# Substitutions in a minibinder against THEM4

The target was the acyl-coenzyme A thioesterase THEM4.

Target sequence: MENGLELEFMPSEEHQAFPGMINGGIIGTLLDCHGNWTAAIALMDEQGLEEPPCTVTASYSIKLRRPTPLGVSLIVRSQISKIDGSRVEVEMTLEADDKVCASGSGLFVAVEEGHPAYHRWS

Starting binder: SRYREKMNMNFKEMFKFINSVLKEAGAPKIKFSELKKSFSKLKTKKNVFEIMIIPNKKGRNVFILVLGRRMKSGKIKFWAQAYWDDDDQ

Predicted starting complex, target first:
């Protein structure tokens, strides 16, 4: 909790999903984005920055453990396992209905202007 | 797929960003009171992260990821990323 982020999705009744599952490509994108945010916020806090640094994914892996249903509360959790300079290792899970549907780990790296992967979001 | 993001928003700006994405994606808009109610659980701790999934009856989904963080000034700033499928292309 203190070394990571936790997310809960609570759709309104009019936005509740019809039957269906979230595909693995979308789950991968969610965990990649969550990991980058976790790393950026951790570095922001450690370095006393006023804005999150630009982070890029150096590597990540996911394991899809169960189908992830649409229309239920999703909980994405992360835990920082290591910070080494600009490099942050993050462990993540995605849960629905109190069951782990996916897990992942990743290495995220803060980059500065001039780096080929640098971007500033618009 | 389509992608939008916006940084350093206050709550009203975040609300407008979410609805601009929903409009572009062809999904129902949300009411200000609904969004505020959803974020009423925003804790005094550093970070809140929320996903909004808006299923389209034709199978298109919108995912909006929002990070809210309380700054040293006491103000809460929001960052958001949004993903949705292209039209039936």
């Amino acid at each position: 909790m203190e070394n990571g982020l936790e997310l809960e999705f609570m759709p309104s009744e009019e936005h509740q999903a019809f039957p269906g599952m979230i595909n693995g490509g979308i789950i991968g994108t969610l965990l990649d984005c969550h990991g980058n945010w976790t790393a950026a916020i951790a570095l922001m806090d450690e370095q006393g920055l006023e804005e999150p640094p630009c982070t890029v994914t150096a590597s990540y892996s996911i394991k899809l453990r169960r189908p992830t249903p649409l229309g239920v509360s999703l909980i994405v959790r992360s835990q920082i396992s290591k910070i080494d300079g600009s490099r942050v290792e993050v462990e993540m899970t995605l849960e629905a209905d109190d069951k782990v549907c996916a897990s992942g780990s990743g290495l995220f790296v803060a980059v500065e202007e001039g780096h080929p992967a640098y971007h500033r979001w618009s | 797929s389509r992608y939008r993001e916006k940084m350093n928003m206050n709550f009203k700006e975040m609300f407008k960003f979410i609805n601009s994405v929903l409009k572009e994606a062809g999904a129902p808009k949300i009411k200000f009171s609904e969004l505020k109610k959803s974020f009423s659980k925003l804790k005094t701790k550093k970070n809140v992260f929320e996903i909004m999934i808006i299923p389209n009856k034709k199978g298109r989904n919108v995912f909006i990821l929002v990070l809210g963080r309380r700054m040293k000034s006491g103000k809460i700033k929001f960052w958001a990323q949004a993903y949705w499928d292209d039209d039936d292309q």

All structures and binding outcomes described here were predicted by computation rather than measured.

## Trial 1: Phe49Arg and Ile53Arg

All told, the Phe49Arg/Ile53Arg variant was predicted to bind far more weakly than the starting binder, which remained the reference. In the binder's second strand, Phe49 had made no stable contact and Ile53 had only grazed target His15. The variant could not be placed reliably on the target, so contacts did not explain the loss, and neither substitution could be singled out.

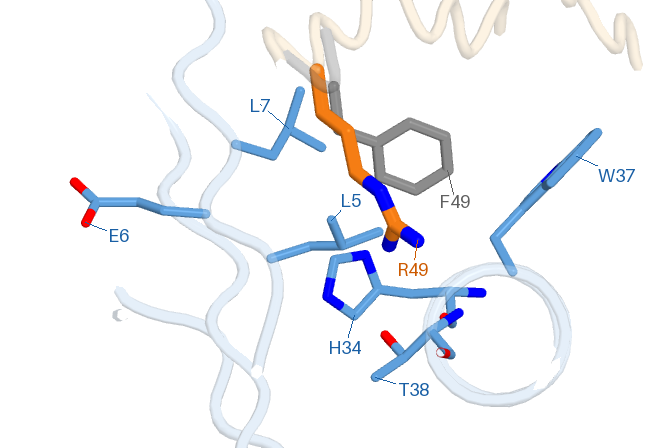
Phe49Arg overlaid on the earlier pose near target Leu5, Leu7 and Trp37, with the old side chain gray, the new orange and target residues blue. Only one of the repeated predictions is pictured each time, with dashes for its possible hydrogen bonds; the discussion ignores those that don't recur across predictions.

## Trial 2: Ile54Lys

Carrying Ile54Lys, the design was predicted to be a far stronger binder and became the reference. Ile54, in the binder's second strand, had rested against target His15, whereas lysine found no lasting partner. The pose shifted: binder Pro55 met target Glu14, while binder Glu50 and Trp79 left target Leu7 and Trp37, respectively. The benefit probably arose from this repositioning.

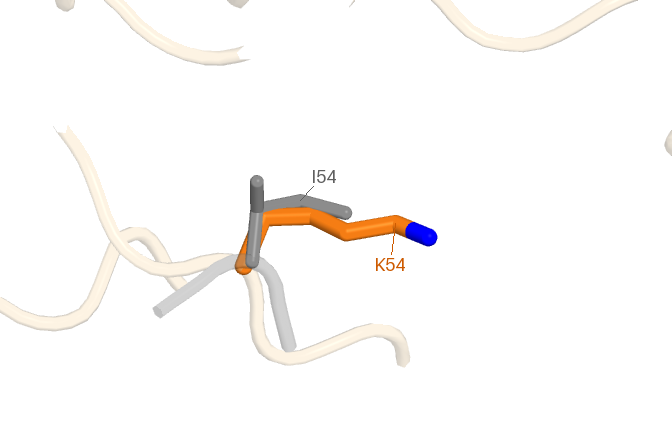
Ile54Lys, with the earlier binder overlaid on the variant's pose and no target residue near enough to draw.

## Trial 3: Ile53Arg

Ile53Arg alone was computed to be strongly affinity-reducing and was discarded. In the shifted pose, binder Ile53 lay against target Phe9, His15 and Ile26, its backbone hydrogen-bonded to His15. Arginine retained only the His15 packing, and binder Phe63 lost target Thr29. This largely nonpolar patch seemed ill suited to a charged group.

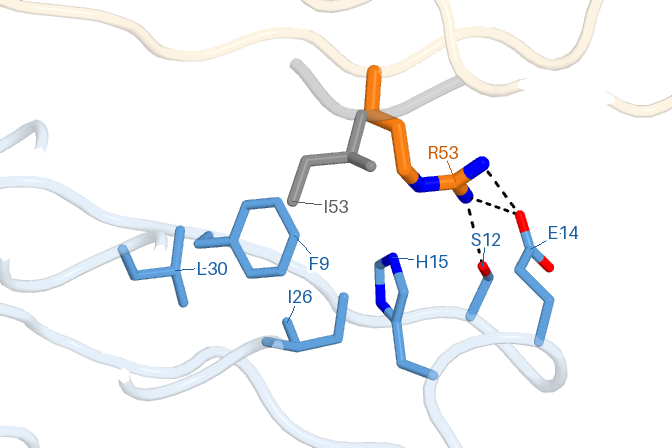
Ile53Arg beside target Phe9, His15 and Ile26.

## Trial 4: Gln81Lys

The effect of Gln81Lys was to lower predicted affinity, so the reference stood. Gln81, in the binder's fourth strand, had both packed against and hydrogen-bonded to target Trp37. Lysine kept the packing and reached target Trp121, but lost the bond. A positive charge may have been unwelcome near target Arg120.

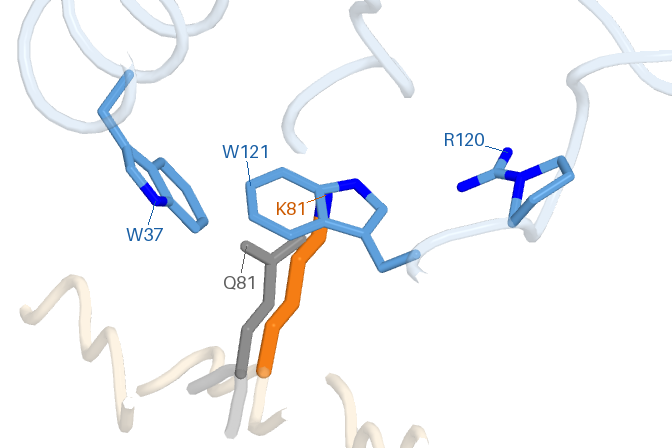
Gln81Lys with target Trp37, Arg120 and Trp121.

## Trial 5: Leu67Ile

With Leu67Ile made, the binder was expected to bind about equally well, and leucine stayed. Both isomers covered target Trp37 and Ile41 from the third strand. Isoleucine added target Leu5, and binder residues 45 to 47 gained polar contacts with target Glu2 and Glu6, without evident benefit.

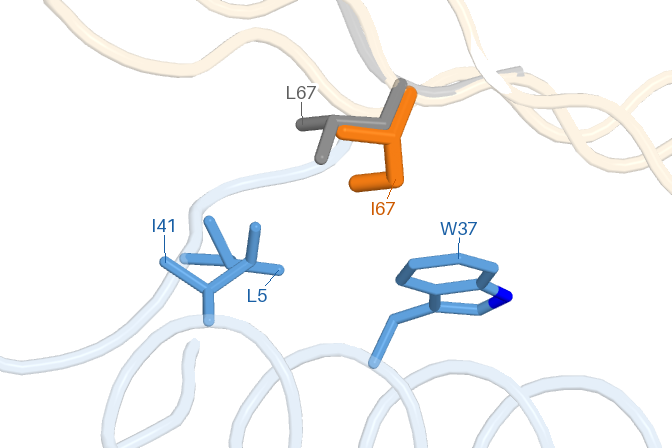
Leu67Ile near target Leu5, Trp37 and Ile41.

## Trial 6: Ile51Thr

Modelled binding after Ile51Thr remained comparable, and the substitution was not kept. Either side chain reached from the second strand to target Leu7 and Leu30. Threonine, branched like isoleucine, apparently preserved enough of the fit.

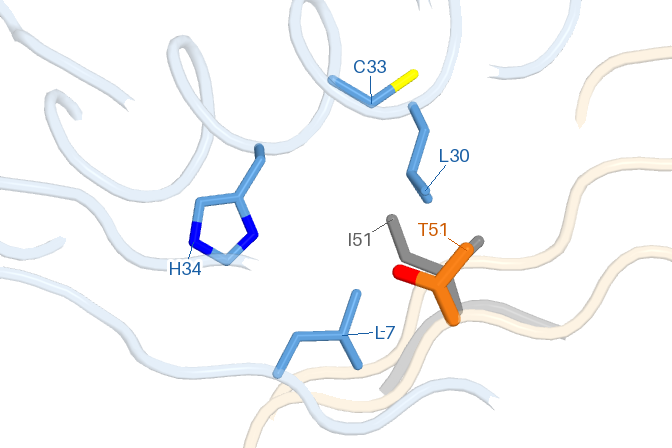
Ile51Thr facing target Leu7, Leu30 and Cys33.

## Trial 7: Arg69Trp

Overall, the Arg69Trp variant bound far more weakly in the prediction and was dropped. Arg69, in the binder's third strand, had lain against target Met44 and formed a salt bridge with target Asp45. Tryptophan instead met target Leu5 and Trp37 in a different pose. The charge pair, which a neutral ring cannot replace, probably helped orient the binder.

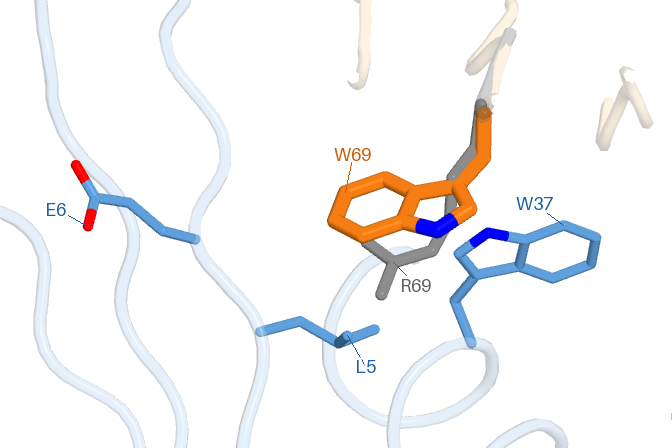
Arg69Trp near target Leu5, Glu6 and Trp37, with the earlier binder overlaid on the variant's pose.

## Trial 8: Met7Gly

Bearing Met7Gly, the design was a stronger predicted binder and became the reference. The binder's loop methionine had leaned on target Glu51 and Pro52, whereas glycine merely brushed target Trp121 and Ser122. Elsewhere, binder Glu5 gained packing and a hydrogen bond with target His119, and binder Trp79 reached target Trp121. Less bulk or a freer backbone may have let these residues settle.

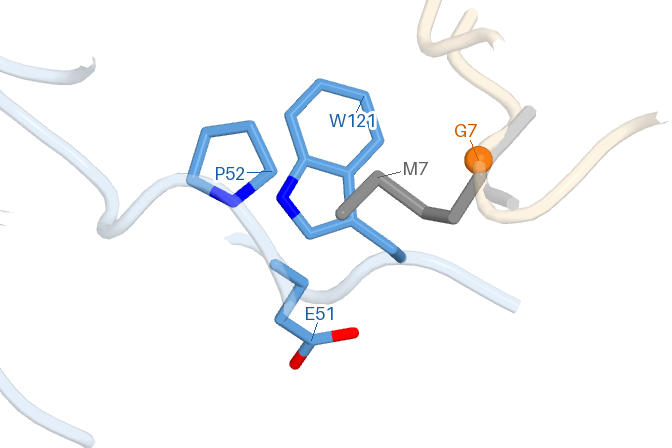
Met7Gly beside target Glu51, Pro52 and Trp121.

## Trial 9: Phe49Val

Phe49Val was computed to be essentially affinity-neutral, leaving the reference unchanged. Binder Phe49 by now contacted target Leu5 and Trp37, as did valine, so the ring appeared dispensable. Binder Ile51 gained target Cys33, and target Trp37 exchanged its contacts with binder Gln81 for packing against binder Leu65.

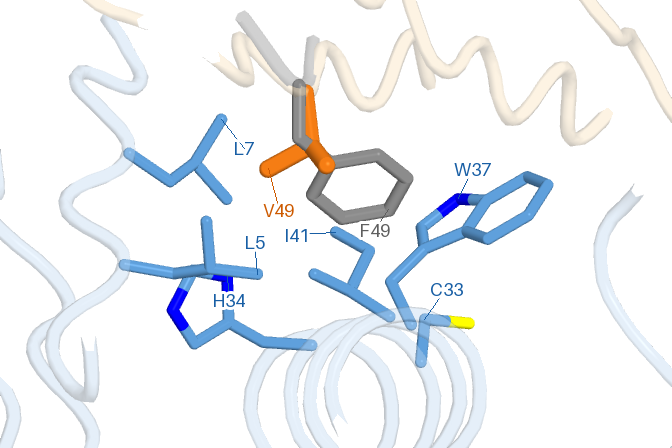
Phe49Val among target Leu5, Leu7 and Trp37.

## Trial 10: Phe49Ile and Ile53Phe

Together, Phe49Ile and Ile53Phe lowered predicted affinity and were set aside. The pose shifted, and binder position 49 lost target Leu5 and Trp37. Binder Phe53 only skimmed target Phe9, without isoleucine's packing or backbone hydrogen bond. The ring may have been too bulky, although the two effects were not separated.

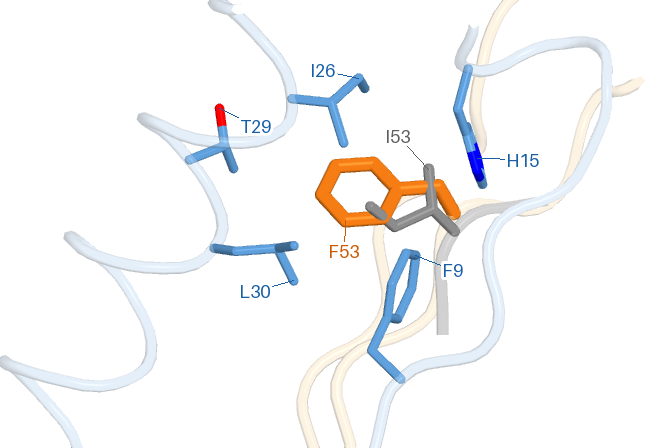
Ile53Phe with target Phe9, His15 and Ile26.

## Trial 11: Phe49Val and Leu65Ser

Once Phe49Val and Leu65Ser were made, the binder was expected to bind better, and both entered the reference. Valine maintained contact with target Leu5 and Trp37. In the binder's third strand, Leu65 had touched target Cys33, while serine packed against and hydrogen-bonded to target Trp37. Since Phe49Val alone had been neutral, the gain pointed to Leu65Ser, at least alongside valine.

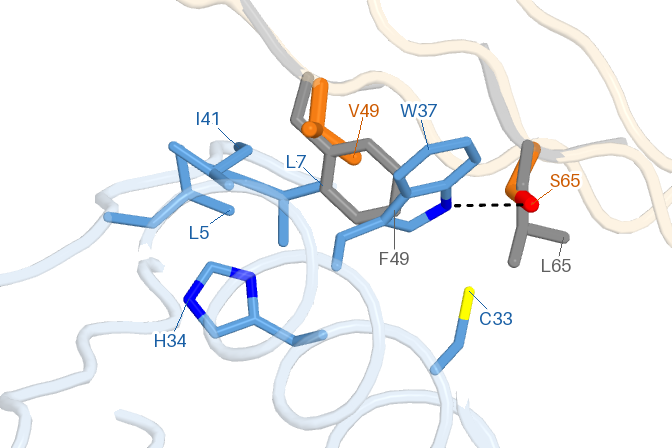
Phe49Val and Leu65Ser around target Leu5, Cys33 and Trp37.

## Trial 12: Glu5Ile

Predicted binding deteriorated after Glu5Ile, and glutamate was retained. From the binder's first strand, Glu5 had hydrogen-bonded to target His119 and the backbone of target Arg120. Isoleucine preserved packing against target His119 and Trp121 but could form neither bond. The pose also shifted, breaking the salt bridge between binder Lys46 and target Asp45; both losses plausibly contributed.

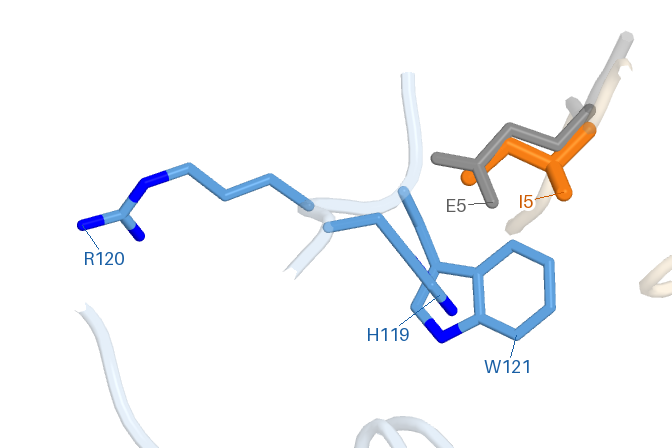
Glu5Ile beside target His119, Arg120 and Trp121.

## Trial 13: Ser65Trp and Val66Trp

On balance, the Ser65Trp/Val66Trp variant was modelled as binding more weakly and was not adopted. Binder Trp65 contacted target Cys33 and Trp37 without serine's hydrogen bond, while binder position 66 only grazed that tryptophan before and after. Crowding at position 65 was plausible, but Val66Trp could also have been responsible.

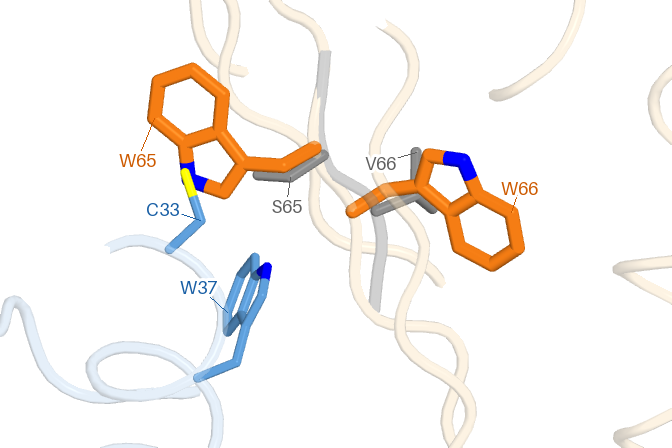
Ser65Trp and Val66Trp near target Cys33 and Trp37.

## Trial 14: Ser65Gly

Carrying Ser65Gly, the binder was predicted to be much like the reference, which kept serine. Glycine gave up the hydrogen bond to target Trp37 and scarcely reached its ring. Serine's advantage over leucine therefore seemed to lie more in small size than in hydrogen bonding.

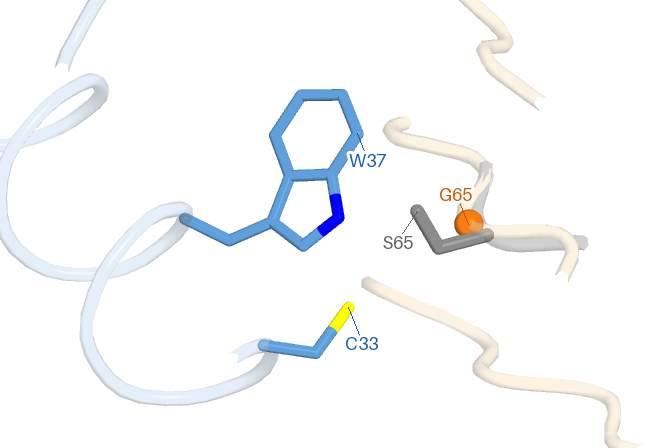
Ser65Gly facing target Cys33 and Trp37.

## Trial 15: Pro55Ala

Pro55Ala was computed to be affinity-reducing, and proline stayed. Alanine lost the second strand's contact with target Glu14, and the pose shifted. Binder Lys46, Asn47 and Val49 parted from target Asp45, Ile41 and Leu5, respectively, and new contacts elsewhere apparently did not compensate. Proline's rigid ring may have held the strand in place.

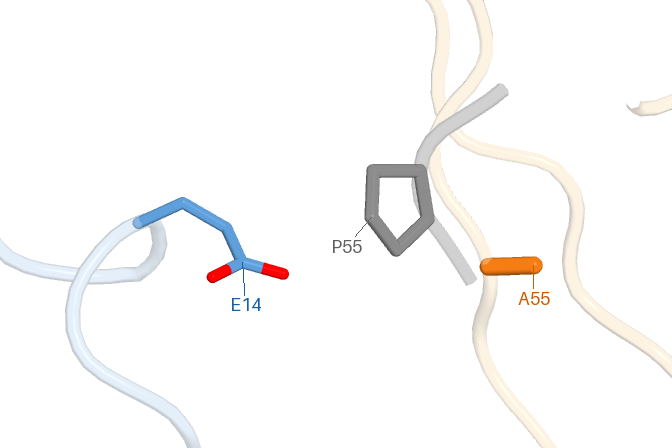
Pro55Ala beside target Glu14.

## Trial 16: Phe63Asp and Val66Lys

Phe63Asp and Val66Lys together left predicted affinity about unchanged and were not carried forward. In the third strand, aspartate barely reached target Thr29, where phenylalanine had packed, and lysine, like valine, only brushed target Trp37. Binder Gln81 lost its hydrogen bond to target His119. These contacts appeared nonessential, unless the substitutions offset each other.

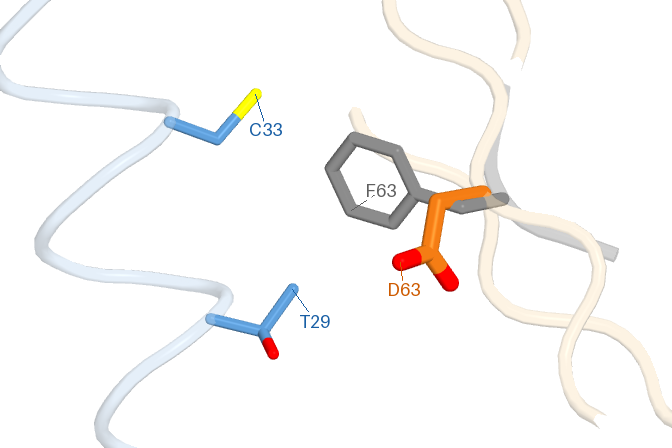
Phe63Asp near target Thr29 and Cys33.

## Trial 17: Ile51Ser and Gln81Trp

Given Ile51Ser and Gln81Trp, the binder was expected to bind about as well, so the reference stood. Serine loosened isoleucine's packing against target Leu7, Leu30 and Cys33. Tryptophan traded glutamine's contacts with target His119 and Trp121 for target Cys33 and Trp37. Added aromatic surface may have balanced the loss, or both positions were simply tolerant.

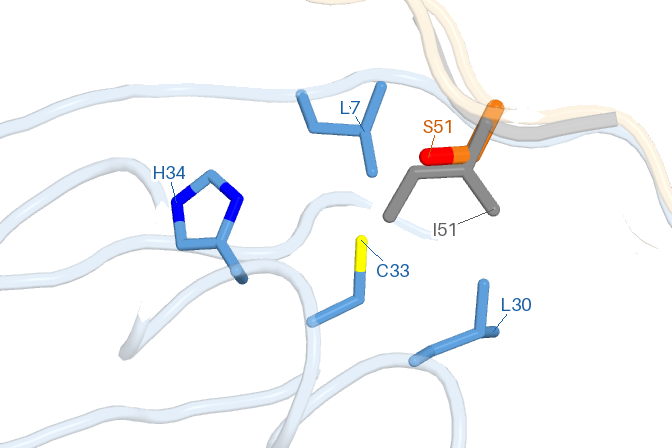
Ile51Ser among target Leu7, Leu30 and Cys33.

## Trial 18: Glu5Asn

Modelled binding declined after Glu5Asn, which was not kept. Asparagine retained glutamate's hydrogen bonds to target His119 and Arg120 and added others to target Ser122. Yet the pose shifted, and binder Lys46, Asn47 and Val49 lost contacts, as they had with Glu5Ile. Glutamate's length or charge thus seemed more important than additional hydrogen bonds.

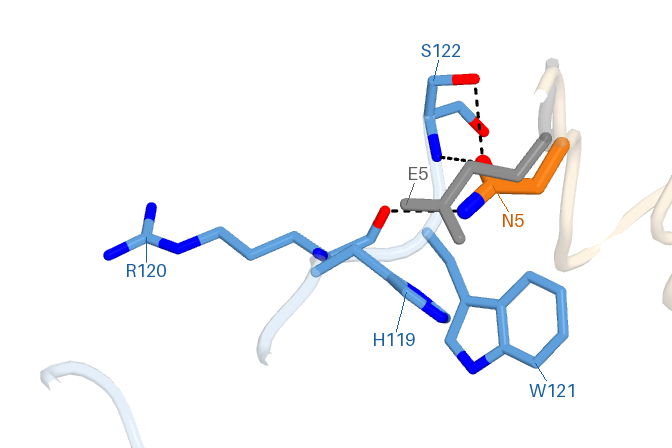
Glu5Asn with target His119, Arg120, Trp121 and Ser122.

## What THEM4 wants from a binder

The best design, from trial 11, carried Met7Gly, Phe49Val, Ile54Lys and Leu65Ser. It was predicted to bind far more strongly than the starting binder, through a confidently modelled interface.

Final binder: SRYREKGNMNFKEMFKFINSVLKEAGAPKIKFSELKKSFSKLKTKKNVVEIMIKPNKKGRNVFISVLGRRMKSGKIKFWAQAYWDDDDQ

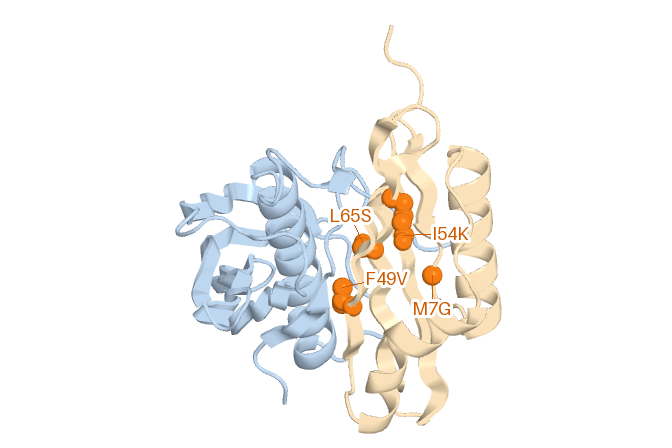
The final complex, with the target pale blue, the binder pale orange and side chains differing from the start as orange spheres.

The predictions favored a nonpolar sheet face, with binder Ile53 against target Phe9, His15 and Ile26, and hydrophobic residues at binder positions 49 and 67 around target Trp37. Beyond this core, they favored binder Arg69 paired with target Asp45, binder Glu5 bonded to target His119 and Arg120, and binder Pro55 against target Glu14. Small residues suited binder positions 7 and 65, and lysine was much preferred to isoleucine at 54. Binder position 51 accepted threonine, while 63 and 66 tolerated charges introduced together.

The predictions argued against arginine at binder position 53, lysine at 81, tryptophan at 69, and the tested replacements of binder Glu5 and Pro55. Aromatic bulk at binder positions 53 and 65 was also suspect, though tested only in paired substitutions. Extra contacts alone were a poor guide to predicted affinity.